Nanobody mutations against an HPt domain-containing protein

The target is an HPt domain-containing protein from Cyclobacteriaceae: MEKNYTNIDFTKIEEMVEDDVDFRNQLLDAIEIAVEELETTYLKGIENKDSNSIKLARHKIKPTLGLFGLHRLSNILSEGKKIMEEGNFNSCLEGHMEDFKKATNAVLKDVREYRE

The starting nanobody, numbered sequentially along its chain: QVQLVESGGGSVQAGGSLRLSCAASGKTRGIFAVGWFRQAPGKEREGVAALNTIDGDTYYADSVKGRFTVSLDNAKNTVYLQMNSLKPEDTALYYCAAGVTLGSRLFLGSSYGYWGQGTQVTVSA

Predicted complex (target, then binder):
Amino acid sequence: MEKNYTNIDFTKIEEMVEDDVDFRNQLLDAIEIAVEELETTYLKGIENKDSNSIKLARHKIKPTLGLFGLHRLSNILSEGKKIMEEGNFNSCLEGHMEDFKKATNAVLKDVREYRE
Amino acid sequence: QVQLVESGGGSVQAGGSLRLSCAASGKTRGIFAVGWFRQAPGKEREGVAALNTIDGDTYYADSVKGRFTVSLDNAKNTVYLQMNSLKPEDTALYYCAAGVTLGSRLFLGSSYGYWGQGTQVTVSA
Repeated sequence: MEKNYTNIDFTKIEEMVEDDVDFRNQLLDAIEIAVEELETTYLKGIENKDSNSIKLARHKIKPTLGLFGLHRLSNILSEGKKIMEEGNFNSCLEGHMEDFKKATNAVLKDVREYRE
Repeated sequence: QVQLVESGGGSVQAGGSLRLSCAASGKTRGIFAVGWFRQAPGKEREGVAALNTIDGDTYYADSVKGRFTVSLDNAKNTVYLQMNSLKPEDTALYYCAAGVTLGSRLFLGSSYGYWGQGTQVTVSA
């Protein structure tokens, strides 16, 4: 049964790496590191109510989101931005943080399964 | 599979300008970041400037902000470092580095897989 990956577009990765196994592994590692770093810095920024750290985390992940089609994570980050700009730090934000954790973990799970 | 060649180093007096070039050849499709690093004698190598090749955003160390500008010429596969208002403290061996680096690790040298040989910049008082 062929795997269906919905959290990251591996066809973009395959087109880029072609037959280069070392490049493929380096790229997958870089994606995992970027997503893990986003998860840590974004959540810490929210916990500390540090709007500059939150904006920086969003900014730094943008190339990864677009280049590899991380649409679920991208949409969740856009919704979080709206919630925070409207000043909804307590009620809607906990739900957002849970959705965000699920989306980052879903990307990491897809990468882990794709390596096989 | 990627070769990087720096050029444009030399000697200048304080307040002067230099423009470094980093020409890339080979399989450049996987280059998502280019960083400029420098190392003075007896000191650790430090990140100076970096460029995200996907969105064109640039990043600078505080010590060079406002004086240095990094840019990319896609047609020539060349990254430039324009260095203005040079100080004796800028004297160092300057390296360009390239890699698949994503996220916030643009100033971490271990994140880059390809390195040039370095070009010397010397700034006299």

All structures and binding effects described here come from computation rather than measurement.

Step 1. S104A and S111D, both in CDR3, are together predicted to boost binding. Ser104 hydrogen-bonds to target Glu37 through side chain and backbone and lies against Lys60. Alanine gives these up for close contact with Ala34 and Glu37, suggesting that a small nonpolar group suits this helix face. Nearby, binder Val100 gains target Leu27, and Leu102 takes over target Phe68 from Phe32. Position 111 makes no lasting contact either way, though its share cannot be separated. This variant becomes the parent sequence, the best so far, on which later mutations are made.

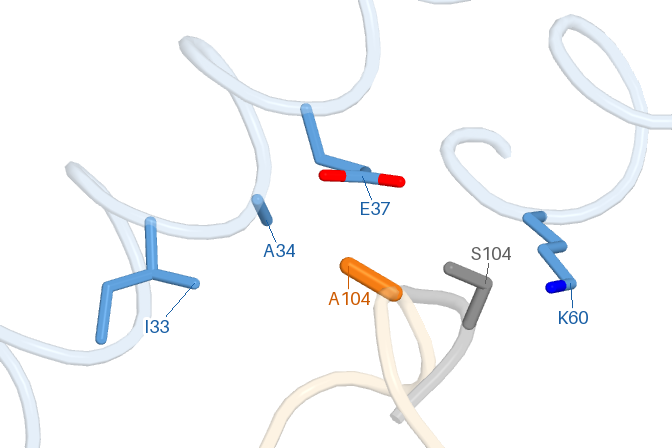
S104A beside target Ile33, Ala34, Glu37 and Lys60, with the old side chain gray, the new one orange and the target's residues blue. Only one of the repeated predictions is pictured each time, with dashes for its possible hydrogen bonds; a bond that most other predictions lack is treated as absent in the text.

Step 2. The CDR2 pair I54L and D55A is computed to be strongly unfavorable. In the parent sequence, Ile54 rests against target Pro63 and Leu67, while Asp55 only grazes Pro63. The variant cannot be placed reliably on the target, and the old contacts do little to explain why such modest changes cost so much.

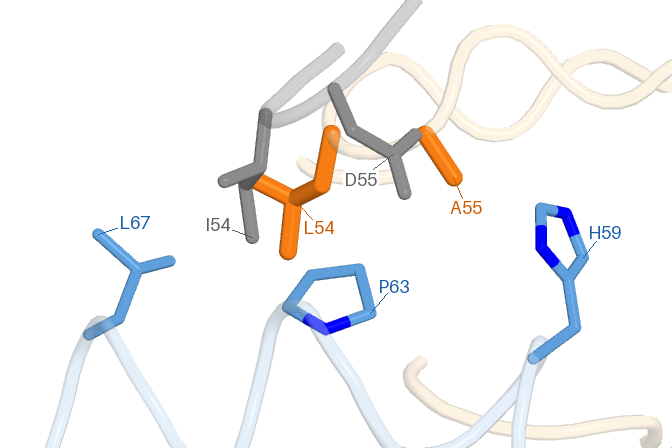
I54L and D55A with target His59, Pro63 and Leu67.

Step 3. R105D with L106F, in CDR3, is predicted to diminish binding sharply. Arg105 lies along target Ile33 and Glu37, whereas Leu106 has no persistent partner. No dependable pose emerges for the variant. Aspartate would shorten the side chain that covers Ile33 and bring negative charge near Glu37, a plausible penalty, although the bulkier Phe106 may also contribute.

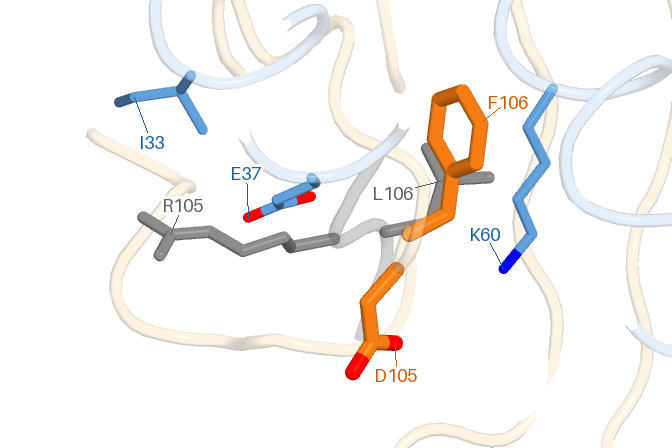
R105D and L106F near target Ile33, Glu37 and Lys60.

Step 4. Combining V100Y and R105K is computed to be highly unfavorable. Binder Val100 sits against target Phe23, Gln26 and Leu27, a largely nonpolar site that may be too tight for a tyrosine ring. Lysine keeps the charge of Arg105 but lacks its broad guanidinium group. With the variant's placement uncertain, neither mutation can be singled out.

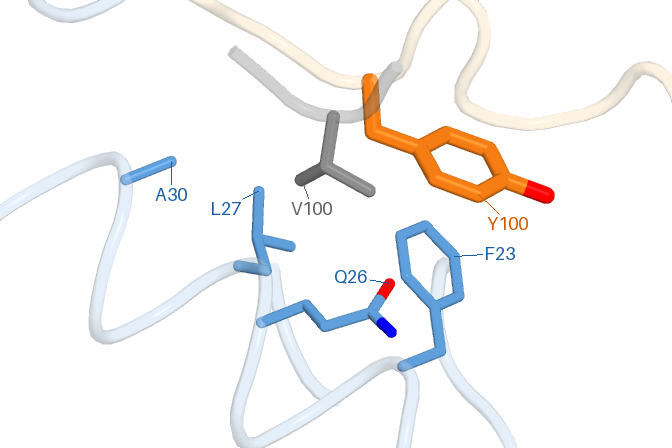
V100Y among target Phe23, Gln26, Leu27 and Ala30.

Step 5. I54W and D55Y are predicted to diminish binding greatly. They put two large aromatics where binder Ile54 covers target Pro63 and Leu67 and Asp55 skims Pro63. No convincing complex results. Crowding is conceivable, but the smaller replacements of step 2 also lose heavily, so these positions may need a particular shape or loop conformation.

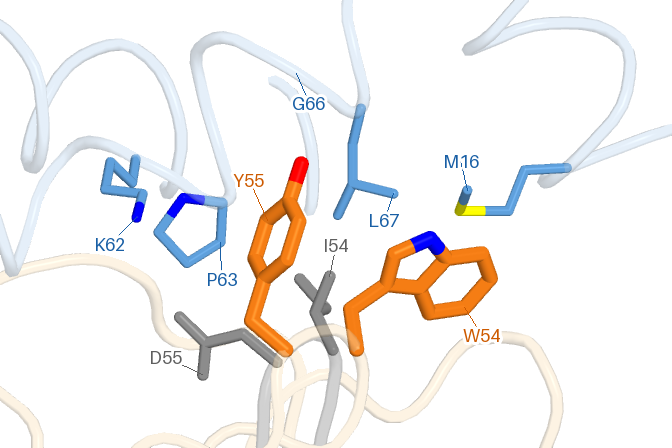
I54W and D55Y with target Met16, Lys62, Pro63, Gly66 and Leu67.

Step 6. For D55E with L102R, the computed effect is strongly unfavorable. Binder Leu102 nestles among target Ala30, Ile31 and Phe68, all hydrophobic. An arginine there would have to shed water from its charged end with little compensation, which may be why the variant finds no settled pose. The accompanying mutation lengthens Asp55, at the edge of target Pro63, and its effect is unresolved.

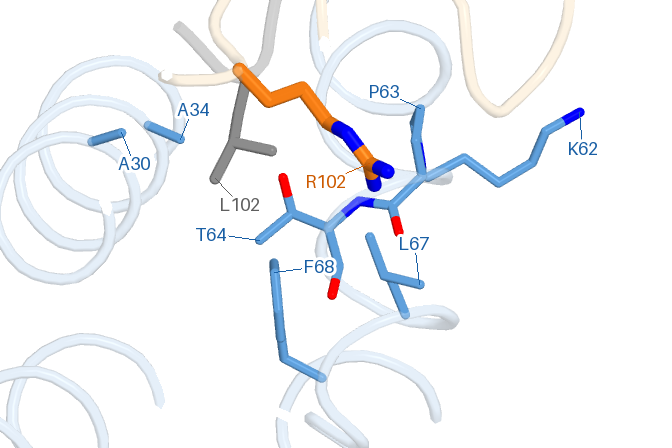
L102R, laid onto the parent's pose, with target Ala30, Ala34, Pro63, Thr64, Leu67 and Phe68.

Step 7. G30P in CDR1 and D57T in CDR2 are predicted to diminish binding by a wide margin. Binder Gly30 just brushes target Phe23, while Asp57 leans on target His59 and hydrogen-bonds to it. The variant's position is indeterminate. Proline may forbid a backbone conformation that glycine allows, and threonine changes the group facing the histidine, so there are two candidate causes.

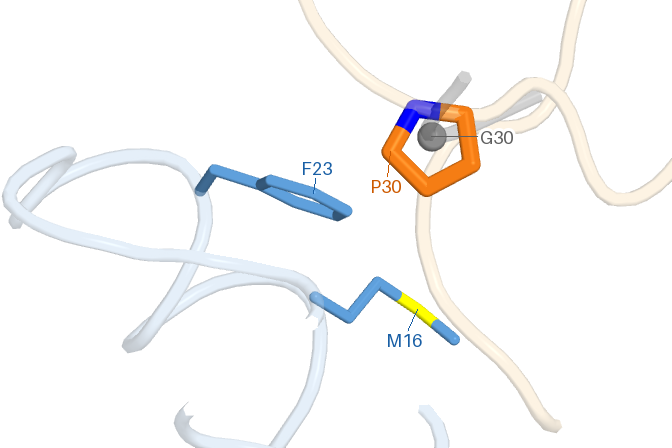
G30P, laid onto the parent's pose, near target Met16 and Phe23.

Step 8. D57S together with V100S is computed to be unfavorable. Serine removes the carboxylate facing target His59 at one site, and at the other offers target Phe23, Gln26 and Leu27 a small hydroxyl in place of valine's methyl groups. The complex is again poorly defined. Along with step 4, this hints that position 100 needs a nonpolar side chain of about valine's size.

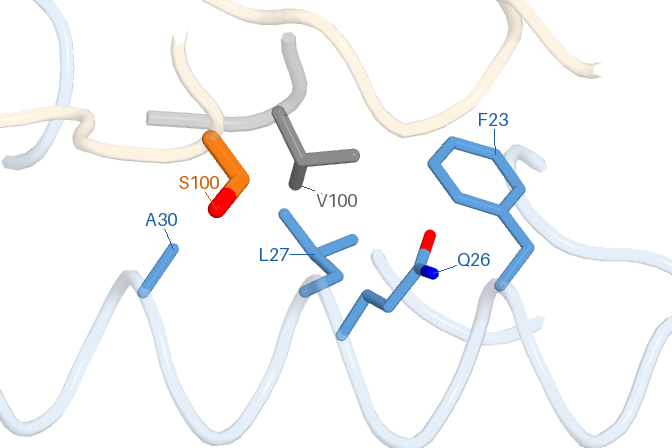
V100S beside target Phe23, Gln26, Leu27 and Ala30.

Step 9. The CDR2 mutations N52Q and Y59S are predicted to diminish binding. The binder's Tyr59 lies against the target's His59 and Lys60, and serine keeps neither contact; position 52 stays marginal to target Pro63. The nanobody shifts, with binder Arg29 gaining a salt bridge to Asp20, Gly30 a backbone hydrogen bond to Gln26, and Phe32 contact with Phe23. Meanwhile Phe32 leaves target Met16, Ile54 leaves Pro63, and Asp57 loses its hydrogen bond. The tyrosine ring probably helps hold CDR2 in place.

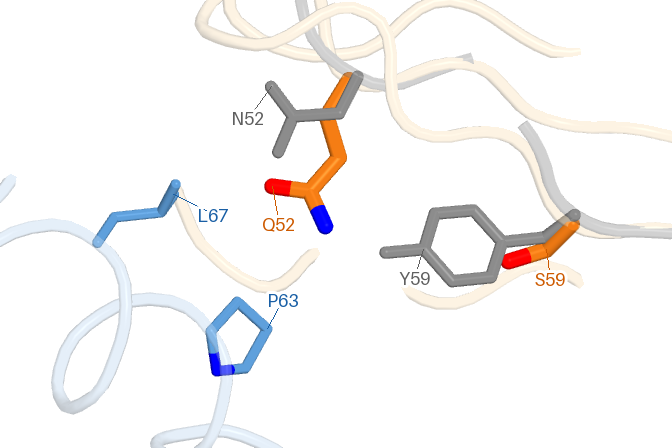
Y59S and N52Q near target Pro63 and Leu67, with the old binder laid onto the new pose.

Step 10. Pairing I54L with T101N is computed to be unfavorable. Leucine preserves the contacts of Ile54 with target Pro63 and Leu67, so it need not cause the loss of pose seen in step 2. Asn101 drops the faint contact of Thr101 with target Ala30, while binder Val100 loses Leu27 and Ala104 loses Ala34. Both losses fall in CDR3, suggesting that Thr101 helps position its neighbors.

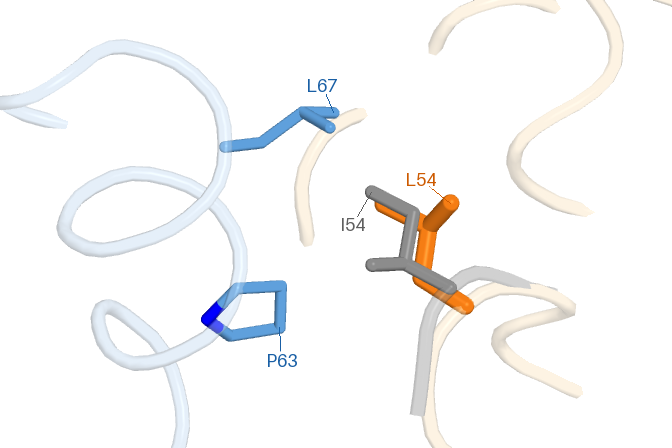
I54L against target Pro63 and Leu67.

Step 11. A large drop in binding is predicted for V100P with L102K. These replace the CDR3 residues that cover target Phe23, Gln26 and Leu27 and target Ala30, Ile31 and Phe68, respectively, and no trustworthy pose remains. Lysine, like arginine in step 6, would bring charge into a hydrophobic site. Proline is nonpolar, but it removes a backbone NH and may distort the loop.

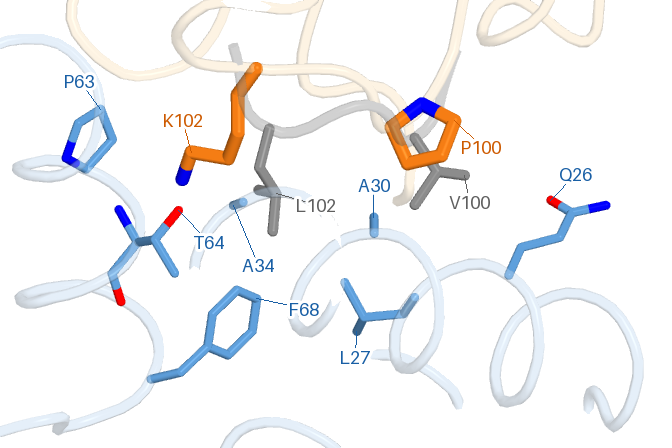
L102K and V100P, laid onto the parent's pose, with target Gln26, Leu27, Ala30, Ala34, Pro63, Thr64 and Phe68.

Step 12. D57S with G103M is predicted to boost binding substantially. Ser57 loses the aspartate's hydrogen bond and only skims target His59, and Met103, like the glycine before it, hardly reaches target Lys60. The gains appear elsewhere: binder Asp55 settles against Pro63, Ala104 against Ile33, and Leu106 against Lys60. Methionine may steady CDR3 by replacing a flexible glycine, but neither mutation is tested alone. Since Ser57 is tolerated here, V100S becomes the likelier cause in step 8. Both mutations enter the parent sequence.

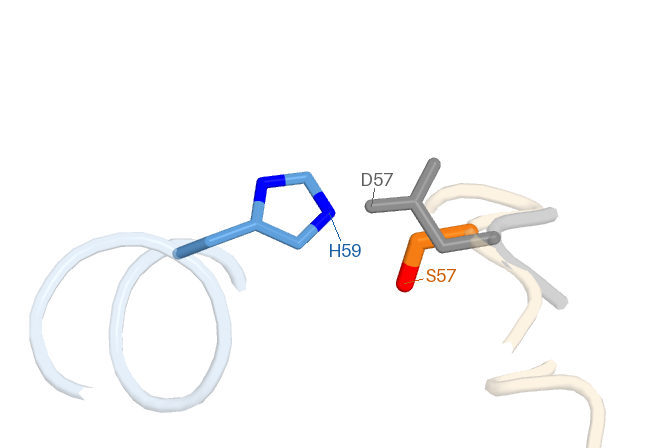
D57S next to target His59.

Step 13. On this parent, S57T and V100Q are computed to be very unfavorable. Ser57 has only a slight contact with target His59, while Val100 still covers target Phe23, Gln26 and Leu27. The variant cannot be positioned with any certainty. A longer, polar glutamine probably fits the valine site poorly, though Thr57 also appears in step 7 and may carry its own cost.

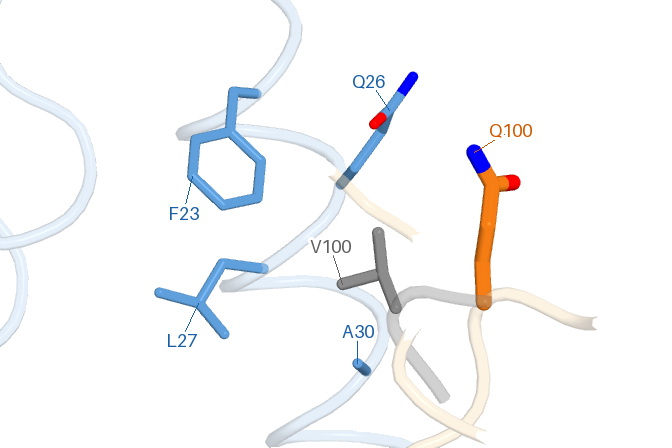
V100Q among target Phe23, Gln26, Leu27 and Ala30.

Step 14. T101S and R105D are predicted to diminish binding severely, leaving no well-defined complex. Binder Thr101 is at the fringe of target Ala30, and Arg105 extends over target Ile33 and Glu37. Asp105 has now fared badly with two different partners, which strengthens the inference that a short acidic side chain is unsuitable beside Glu37.

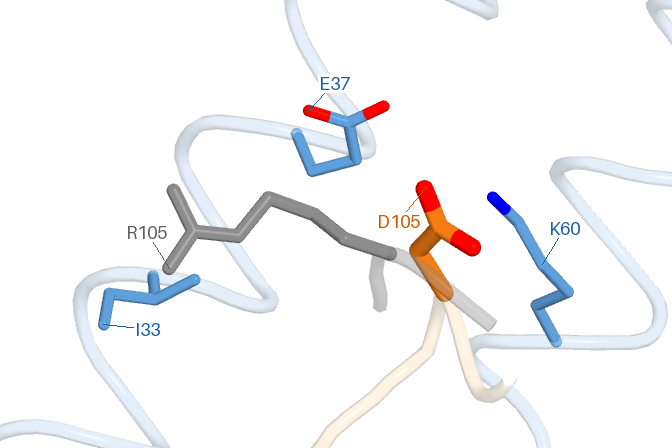
R105D, laid onto the parent's pose, with target Ile33, Glu37 and Lys60.

Step 15. The combination of T101N and L106G is computed to be unfavorable. Glycine removes the contact of binder Leu106 with target Lys60, and position 101 moves from the edge of Ala30 to the edge of Glu37. As the nanobody shifts, its Lys27 and Arg29 form salt bridges to target Asp22 and Asp20, and Arg29 meets Phe23. However, binder Phe32 loses Met16, and Asn52 and Ile54 lose Pro63. As in step 9, new CDR1 salt bridges do not seem to repay lost nonpolar contact.

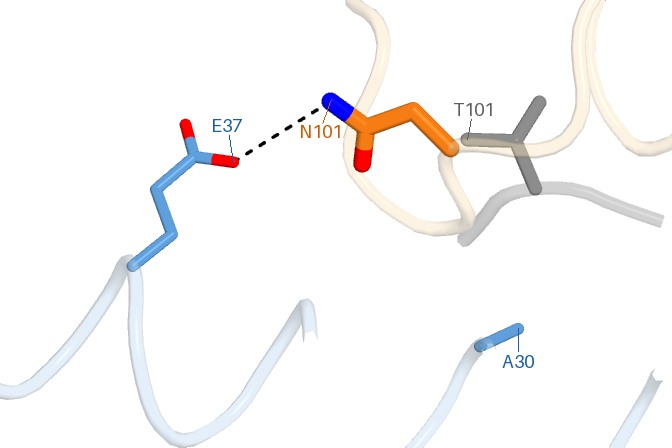
T101N near target Ala30 and Glu37.

Step 16. A104L with L106M is predicted to diminish binding markedly. Binder Ala104 fits against target Ile33, Ala34 and Glu37 and makes a backbone hydrogen bond to Lys60. Leucine keeps only that bond, and Met106 scarcely reaches Lys60. Binder Val100 also loses target Phe23, and Arg105 loses Ile33. The larger side chain at 104 may push CDR3 off the helix, although the methionine could share responsibility.

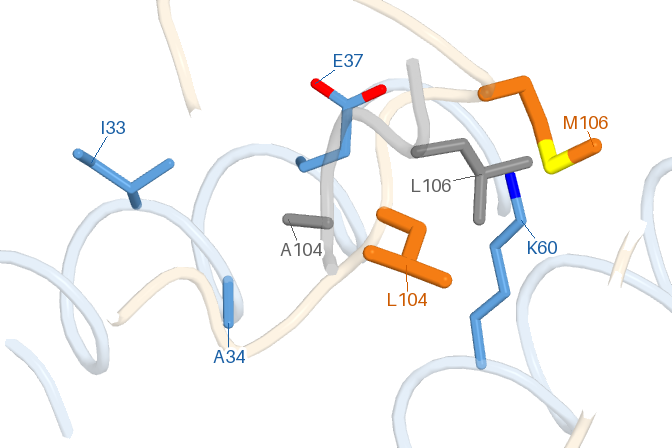
A104L and L106M with target Ile33, Ala34, Glu37 and Lys60.

The best design overall comes from step 12 and carries D57S, G103M, S104A and S111D. It is predicted to bind far better than the starting nanobody, with moderate confidence in the modelled interface.

Its sequence is: QVQLVESGGGSVQAGGSLRLSCAASGKTRGIFAVGWFRQAPGKEREGVAALNTIDGSTYYADSVKGRFTVSLDNAKNTVYLQMNSLKPEDTALYYCAAGVTLMARLFLGSDYGYWGQGTQVTVSA

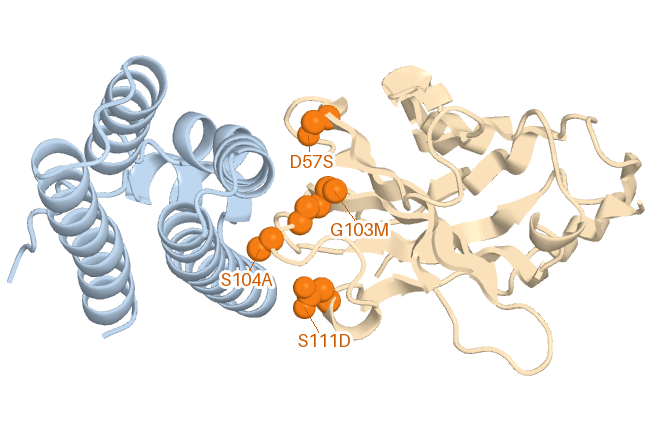
The final complex, with the target pale blue, the binder pale orange and the side chains that differ from the start as orange spheres.

For this target, the predictions favor a closely fitted, mostly nonpolar CDR3 laid against the helices. That means a compact valine at binder position 100 for target Phe23, Gln26 and Leu27, a leucine at 102 for Ala30, Ile31, Ala34 and Phe68, and a side chain as small as alanine at 104 for Ile33, Ala34 and Glu37. Arg105 spans target Ile33 and Glu37, and Leu106 meets Lys60. Thr101 and Met103 make little contact and may serve mainly to shape the loop.

In CDR2, the favored arrangement has binder Asn52, Ile54 and Asp55 around target Pro63, with the isoleucine also covering Leu67, and an aromatic Tyr59 against target Leu56, His59 and Lys60. A side-chain hydrogen bond from position 57 appears dispensable. In CDR1, binder Phe32 covers target Met16 and Leu27, while Lys27 and Arg29 pair with the target's loop residues Asp20 and Glu18.

The predictions argue against positive charge at binder position 102, aspartate at 105, bulk at 104, proline at 30, large aromatics at 54 and 55, and trimming Tyr59 or Leu106. Every variant that replaces Val100 also loses ground. Because all mutations come in pairs, these preferences are inferences, best supported where the same pattern recurs with different partners.